Engineer: A lone phenylalanine sits on a strand at this site on glycine cleavage system H protein, among valines and glutamates. We start with an 88-residue minibinder.

Target: MNTPSNLKYAKSDEWFDPATGKVGITDFAQSQLSDIVFVEILVEEGEDITAGKPIASVESVKASAEIYAPASGKVSKVNQGVVEKPELINSDPFGEAWLIQLDGGTAGDLMDSSAYEADSASRAH

Starting binder: EERFRAEEAKVLIRKDGKLYEHEVKVRDMTPREVAEEVVRRLARELGAAEGTVYLLPPNRAEAVIGDYRALLFLNPERNRVPVALLRQ

Co-folded model of the target and the binder:
């Protein structure tokens, strides 16, 4: 399992990059969901959001998941690339499969990579 | 037991990397009833025979429509029905 040290992590399995403002779901999350077949982004560019707000819905062959904002800020960009190619979440969760980008993002209650690895390992099969 | 509360739902279809949108009336319909209506409509549009809808709890269904396996996501608390058409 890959957990980049430069990112911050929510217990609900979202990652936030404080350097770029990008948001996505973790390698742990995609592994638990299996093949992702549908992604819907629930927020629009220009919208102000608060940490904890639903920002996306992700559907897999096994399950559905709501994705929550790990930070508060203004949505500067929505990634249509991942909507068009949901499988990018499985193959490149920290790169091409970012979901939204925030301007002025203020992190909520987030973990560093070490804490998240411990937390997610306690939830693994 | 659960039935859709919304009057209409957006059916969001992913087919061969492209997204399509329809609206379907869903008020007081069960997930099975909604899945069957969506599958019937898609089969007609594709000129294909529709397969049987199989429910996959808690909120999913699948069916074969021509050369596609359809996965439908049917949450009665929402007004959206995602559908992935996967080539077999």
């Amino acid at each position: 399992m890959n957990t980049p040290s430069n990112l911050k992590y929510a217990k609900s399995d979202e990652w936030f990059d404080p350097a770029t403002g990008k948001v996505g779901i973790t390698d742990f999350a995609q592994s638990q969901l299996s093949d992702i077949v549908f992604v819907e982004i629930l927020v629009e560019e220009g919208e102000d959001i608060t940490a904890g707000k639903p920002i996306a819905s992700v559907e897999s062959v096994k399950a559905s998941a709501e994705i929550y904002a790990p930070a508060s800020g203004k949505v500067s960009k929505v990634n249509q690339g991942v909507v068009e190619k949901p499988e990018l979440i499985n193959s490149d969760p920290f790169g091409e499969a970012w979901l939204i980008q925030l301007d002025g993002g203020t992190a909520g209650d987030l973990m560093d990579s070490s804490a998240y690895e411990a937390d997610s390992a306690s939830r693994a099969h | 037991e659960e039935r859709f509360r919304a009057e209409e739902a957006k059916v969001l279809i992913r087919k061969d990397g492209k997204l399509y949108e329809h609206e379907v009336k869903v008020r007081d319909m069960t997930p099975r009833e909604v899945a069957e209506e969506v599958v019937r409509r898609l089969a007609r549009e594709l000129g294909a025979a529709e397969g049987t809808v199989y429910l996959l709890p808690p909120n999913r269904a699948e069916a074969v429509i021509g050369d596609y396996r359809a996965l439908l996501f049917l949450n009665p608390e929402r007004n959206r029905v995602p559908v992935a058409l996967l080539r077999q």

How do they meet?

Analyst: The binder's sheet covers that residue, the target's Phe38, and nearby Val37, Glu40 and Glu59. It also reaches the Val61 loop and the target's helical Val83, Glu84, Pro86 and Glu87. All structures and outcomes here come from computation, not measurement. Each variant is compared with the template, the best design so far.

Engineer: What does p.Leu12Ile + p.Arg60Ser do to the binder?

Analyst: It brings a predicted loss. On strand 1, Leu12 touches the target's Phe38 and Glu40, while isoleucine keeps only Phe38. On strand 4, Arg60 hydrogen-bonds to the target's Val61 backbone and rests against Lys62; serine, probably too short, holds nothing steadily.

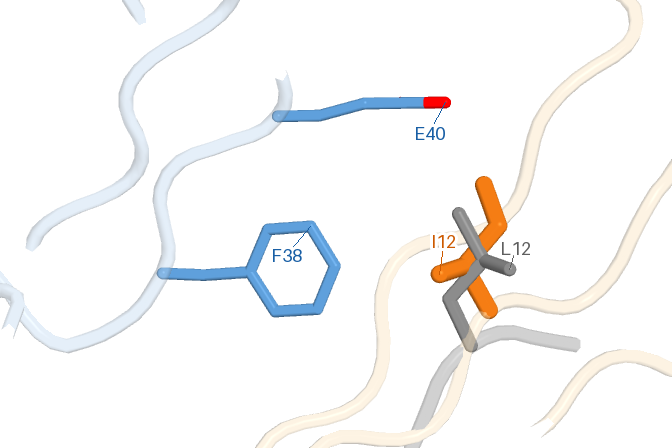
The p.Leu12Ile change near Phe38 and Glu40, with the old side chain gray, the new orange and target residues blue. Dashes in these pictures mark polar contacts in a single prediction; some don't hold up in repeat predictions, and the text doesn't count them.

Engineer: And p.Arg14Tyr + p.Arg80Tyr?

Analyst: A large predicted loss, with no reliable placement of the binder. Its Arg14, on strand 1, normally lies against Phe38 and Pro86, hydrogen-bonds to the Glu84 backbone and pairs with Glu87. Its Arg80, on strand 6, pairs with Glu40. Neutral tyrosines cannot replace those salt bridges.

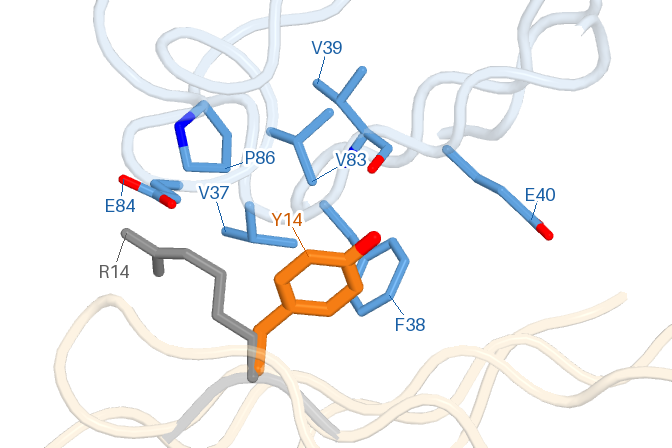
The p.Arg14Tyr change, laid onto the template's pose, near Phe38, Glu84 and Pro86.

Engineer: What about p.Arg14Ile + p.Pro82Met?

Analyst: The predicted loss is large. Ile14 retains only Phe38, giving up the target's helical residues. Met82, on strand 6, touches Phe38 and Glu59 as proline does. The binder's Arg60 adds a backbone hydrogen bond, while Arg80 stops packing against Glu40. I suspect the missing Arg14 contacts.

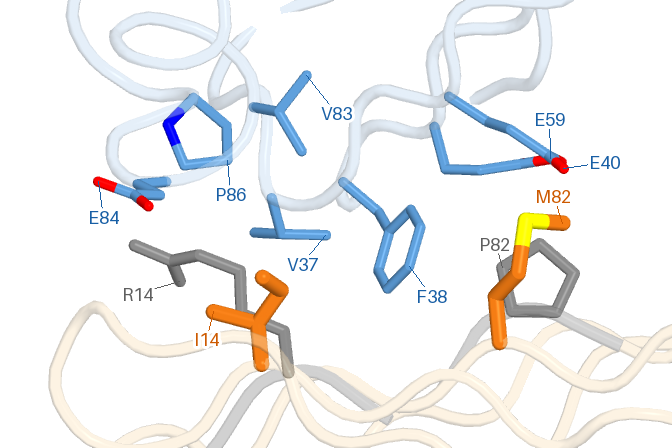
The p.Arg14Ile + p.Pro82Met changes near Phe38, Glu59 and Pro86.

Engineer: How does p.Leu71Ile + p.Arg80Ser fare?

Analyst: It gives a predicted loss. Either side chain at 71, on strand 5, meets the target's Val61. Ser80 hydrogen-bonds to Glu40 without arginine's salt bridge, and the binder's Pro82 leaves Glu59. The lost charge pairing may matter.

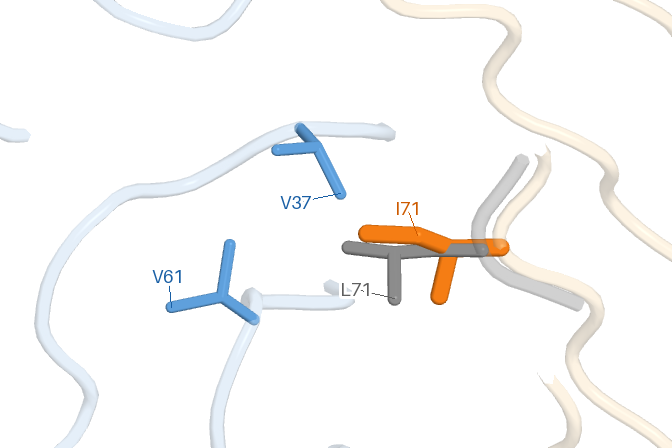
The p.Leu71Ile change near Val37 and Val61.

Engineer: Take p.Arg14Tyr + p.Pro82Asp.

Analyst: That is a large predicted loss, and the binder's position becomes uncertain. Besides removing Arg14's charge, it puts a carboxylate where proline meets Phe38 and Glu59, plausibly repelling the glutamate.

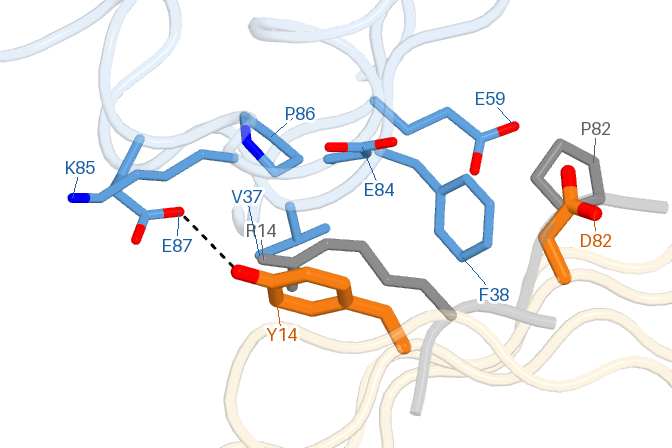
The p.Arg14Tyr + p.Pro82Asp changes near Phe38, Glu59 and Glu87.

Engineer: What happens with p.Arg14Lys + p.Leu71Phe?

Analyst: A loss is predicted. Lys14 keeps Phe38 and the Glu84 backbone bond but misses Pro86 and Glu87, while Phe71 still meets Val61. Arginine's longer, forked tip may serve more partners than lysine's, though the change at 71 could contribute.

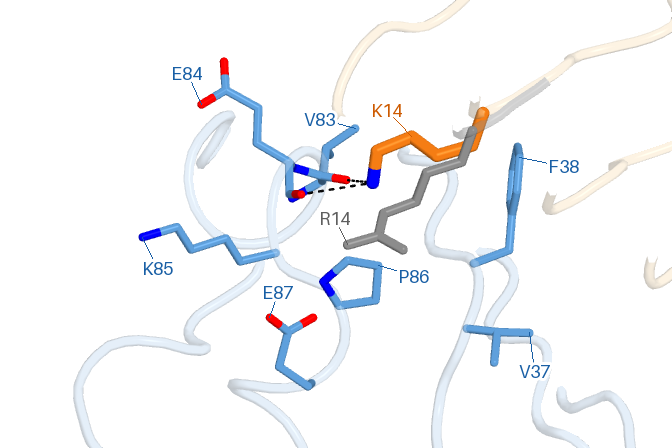
The p.Arg14Lys change near Phe38, Glu84, Pro86 and Glu87.

Engineer: And p.Arg60Trp + p.Arg78Glu?

Analyst: The model shows a large loss and no dependable pose. In the template, Arg60 bonds to the Val61 backbone and Arg78, in a binder loop, to the target's Ser57. Tryptophan may crowd the target, or glutamate may be repelled by this acidic surface.

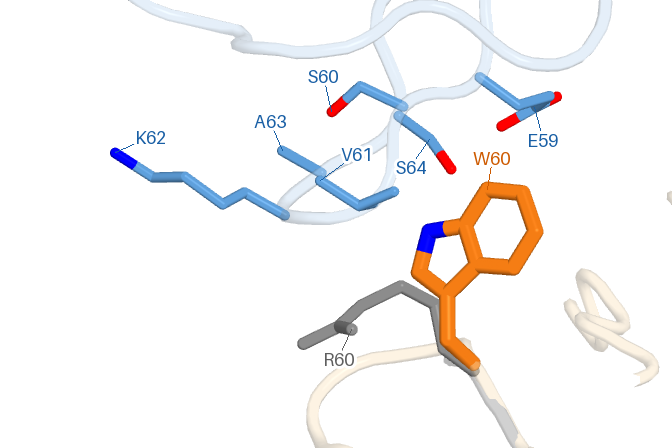
The p.Arg60Trp change, laid onto the template's pose, near Val61 and Lys62.

Engineer: What of p.Arg60Ile + p.Asn75Lys?

Analyst: A predicted gain, so both changes enter the template. Ile60 trades arginine's contacts for packing against the target's Ala63. In a binder loop, Asn75 has no lasting partner, whereas lysine hydrogen-bonds to Ser57 and Ser64 and pairs with Glu59, which Pro82 leaves. That salt bridge is a plausible cause, but neither change appears alone.

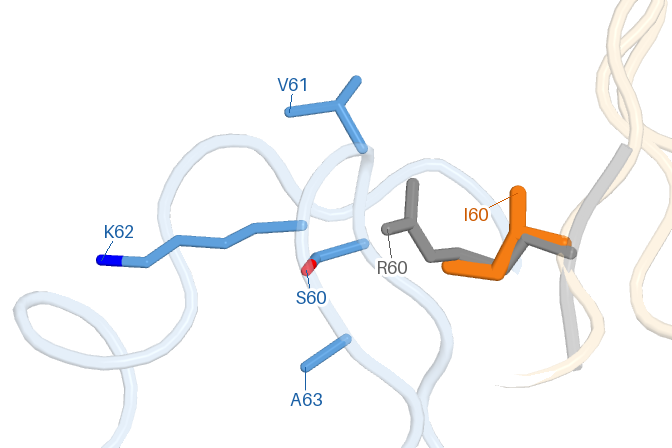
The p.Arg60Ile change near Val61, Lys62 and Ala63.

Engineer: Then p.Ile13Phe + p.Ile60Val?

Analyst: This variant takes a large predicted loss. Either residue at 13, on strand 1, merely grazes Phe38. The shorter Val60 leaves Ala63 and only brushes Val61. The binder's Leu12 and Arg14 both lose Phe38, and Arg14 shifts from Glu84 to Val39 and Val83, suggesting that strand 1 sits differently.

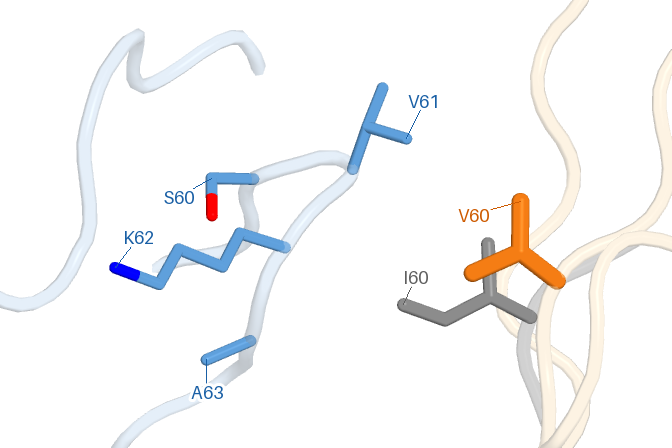
The p.Ile60Val change near Val61 and Ala63.

Engineer: How about p.Leu12Trp + p.Leu19Trp?

Analyst: A large loss is computed. Trp12 keeps Phe38 but drops Glu40. On strand 2, Trp19 swaps leucine's Val83 contact for Phe38, Glu84 and Pro86. Arg14 loses Phe38 and Pro86, so the bulky rings may displace it. Lys75 also loses its bond to Ser64.

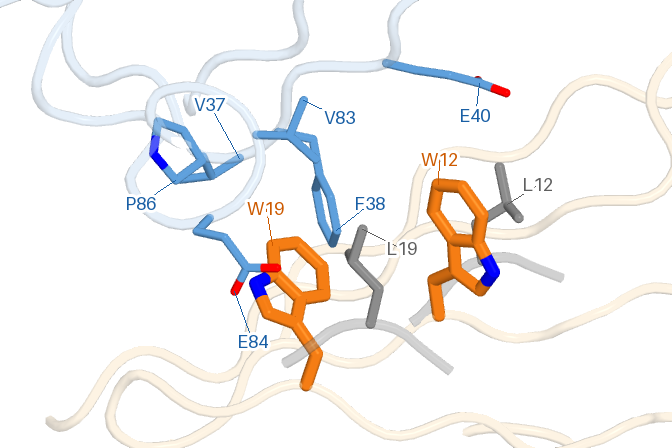
The p.Leu12Trp + p.Leu19Trp changes near Phe38, Val83 and Pro86.

Engineer: And p.Leu19Phe + p.Arg69Leu?

Analyst: The prediction is essentially level, so the template stays. Phe19 keeps Val83 and adds Phe38. On strand 5, Arg69 only skims Val61, and leucine has no regular contact. An extra aromatic contact need not improve a design.

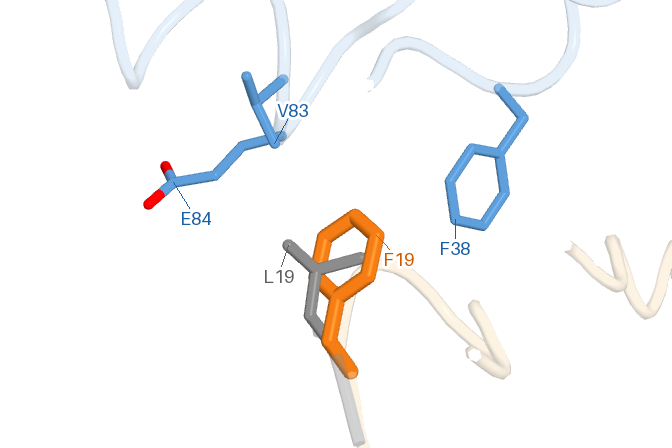
The p.Leu19Phe change near Phe38 and Val83.

Engineer: What comes of p.Leu12Phe + p.Leu19Ala?

Analyst: A large predicted loss, leaving no trustworthy pose. A rigid ring may fit poorly where Leu12 meets Phe38 and Glu40, and alanine is probably too small to replace Leu19 against Val83.

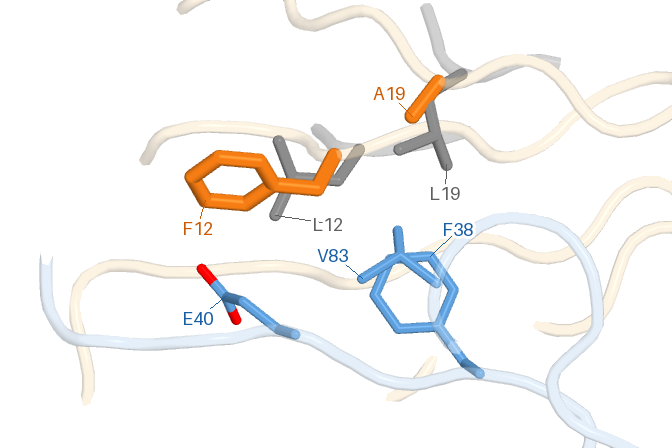
The p.Leu12Phe + p.Leu19Ala changes near Phe38, Glu40 and Val83.

Engineer: Consider p.Thr52Arg + p.Arg80Lys.

Analyst: It earns a predicted gain and becomes the template. Lys80 preserves the Glu40 salt bridge and adds packing there, although Lys75 loses Ser64. Binder loop position 52 has no steady contact either way. Lysine's fit or the added positive charge could help; the pair cannot separate them.

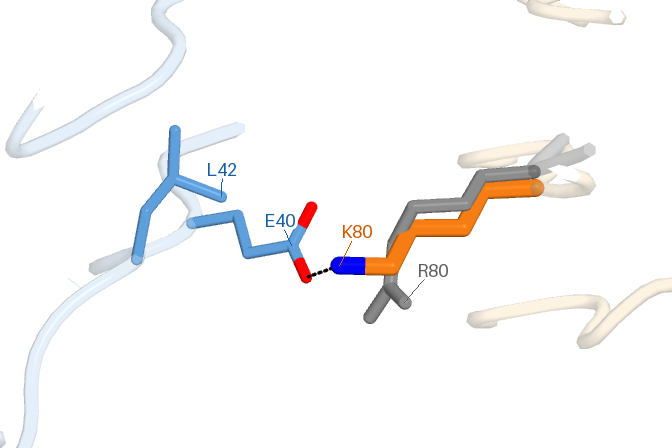
The p.Arg80Lys change near Glu40 and Leu42.

Engineer: What does p.Ile60Arg + p.Pro82Leu give?

Analyst: A predicted loss. Ile60 now rests on the target's Lys62; arginine instead bonds to the Ser60 and Val61 backbones. Leu82 adds Glu40 to proline's Phe38 contact. Elsewhere, the binder's Leu19 moves from Val83 to Phe38, Phe73 leaves Ser60, and Arg78 switches its salt bridge from Glu66 to Glu40. The new bonds apparently don't compensate for this rearrangement.

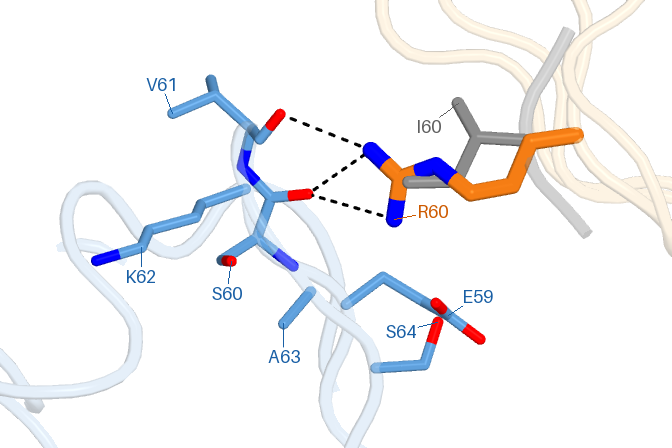
The p.Ile60Arg change near Ser60, Val61 and Lys62.

Engineer: And p.Leu12Ile + p.Ile60Arg?

Analyst: Here the predicted loss is large. Ile12 keeps Phe38, and Arg60 bonds to the target backbone from Ser60 through Lys62. Arg78 gains Leu42, but Leu19 again loses Val83 and Phe73 loses Ser60. That packing may matter more than the extra hydrogen bonds.

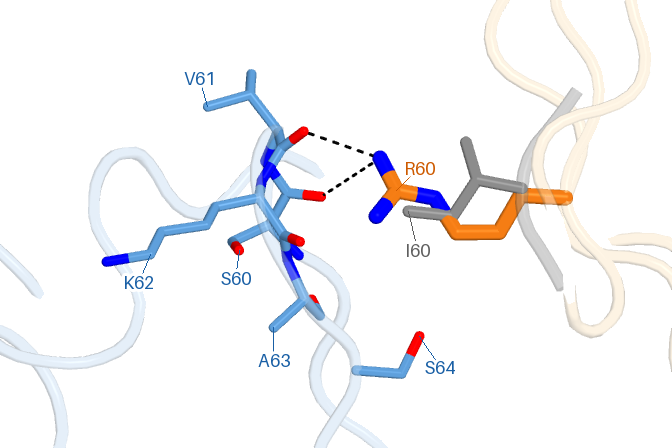
The p.Ile60Arg change near Ser60, Val61, Lys62 and Ala63.

Engineer: What about p.Leu12Ile + p.Glu77Arg?

Analyst: The outcome is a predicted loss, which the contacts don't explain. Ile12 meets Phe38 as leucine does, and binder loop position 77 stays without a steady partner. Adding positive charge is evidently no guarantee.

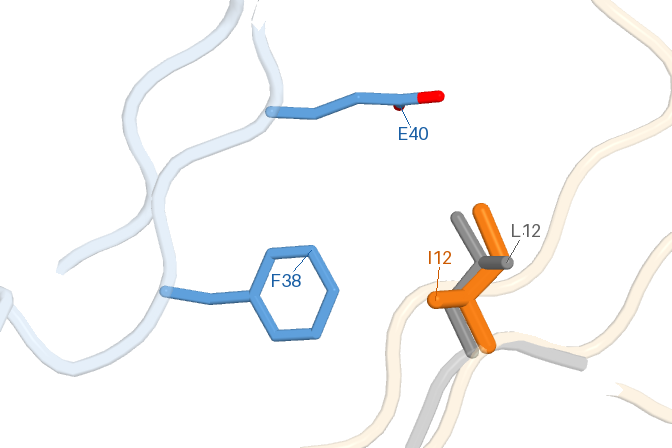
The p.Leu12Ile change near Phe38 and Glu40.

Engineer: And p.Ile60Arg + p.Arg87Pro?

Analyst: This comes out as a predicted loss. Arg60 keeps the Lys62 packing and adds backbone bonds to Val61 and Lys62. The binder's position 87 makes no stable contact either way, so contacts offer little explanation. Proline might disturb strand 6, or arginine might suit 60 less well than isoleucine.

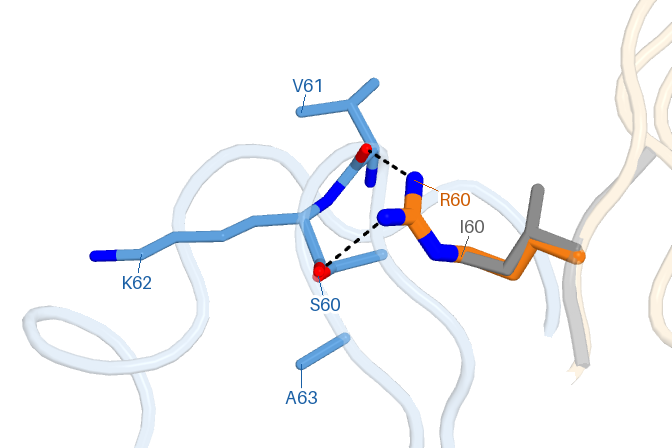
The p.Ile60Arg change near Val61 and Lys62.

Engineer: Which design is best overall?

Analyst: The one carrying p.Thr52Arg + p.Arg60Ile + p.Asn75Lys + p.Arg80Lys, a large predicted gain over the start with a confidently modelled interface.

Final binder: EERFRAEEAKVLIRKDGKLYEHEVKVRDMTPREVAEEVVRRLARELGAAEGRVYLLPPNIAEAVIGDYRALLFLKPERNKVPVALLRQ

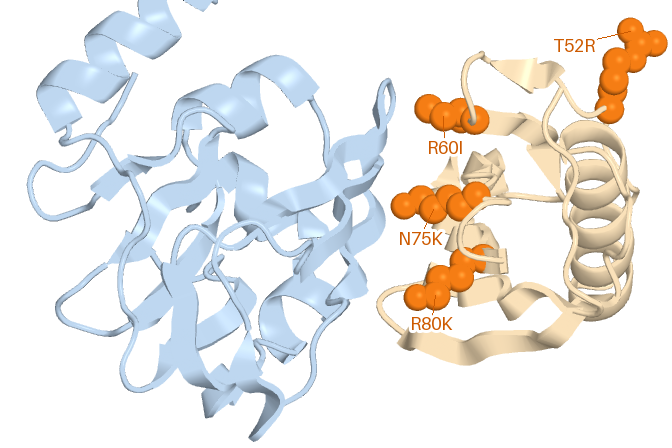
The final complex, with the target pale blue, the binder pale orange and side chains differing from the start as orange spheres.

Engineer: What does this target want from a binder?

Analyst: The predictions favor nonpolar packing ringed by well-placed positive charges. The binder's Leu12 and Pro82 cover the target's Phe38; Phe73, Ala84 and Leu86 cover Val37; Leu71 meets Val61; and leucine or phenylalanine at 19 meets Val83. Position 60 does best with isoleucine beside the Val61 loop.

Among the charges, they favor the binder's Arg14, spanning Phe38, Glu84, Pro86 and Glu87, together with Lys75 for Glu59, Arg78 for Glu66 and Lys80 for Glu40.

They disfavor variants that replace Arg14 or Leu12, remove the charge at 80, put acids at 78 or 82, or place tryptophan at 19 or 60. Since changes come in pairs, each preference remains an inference.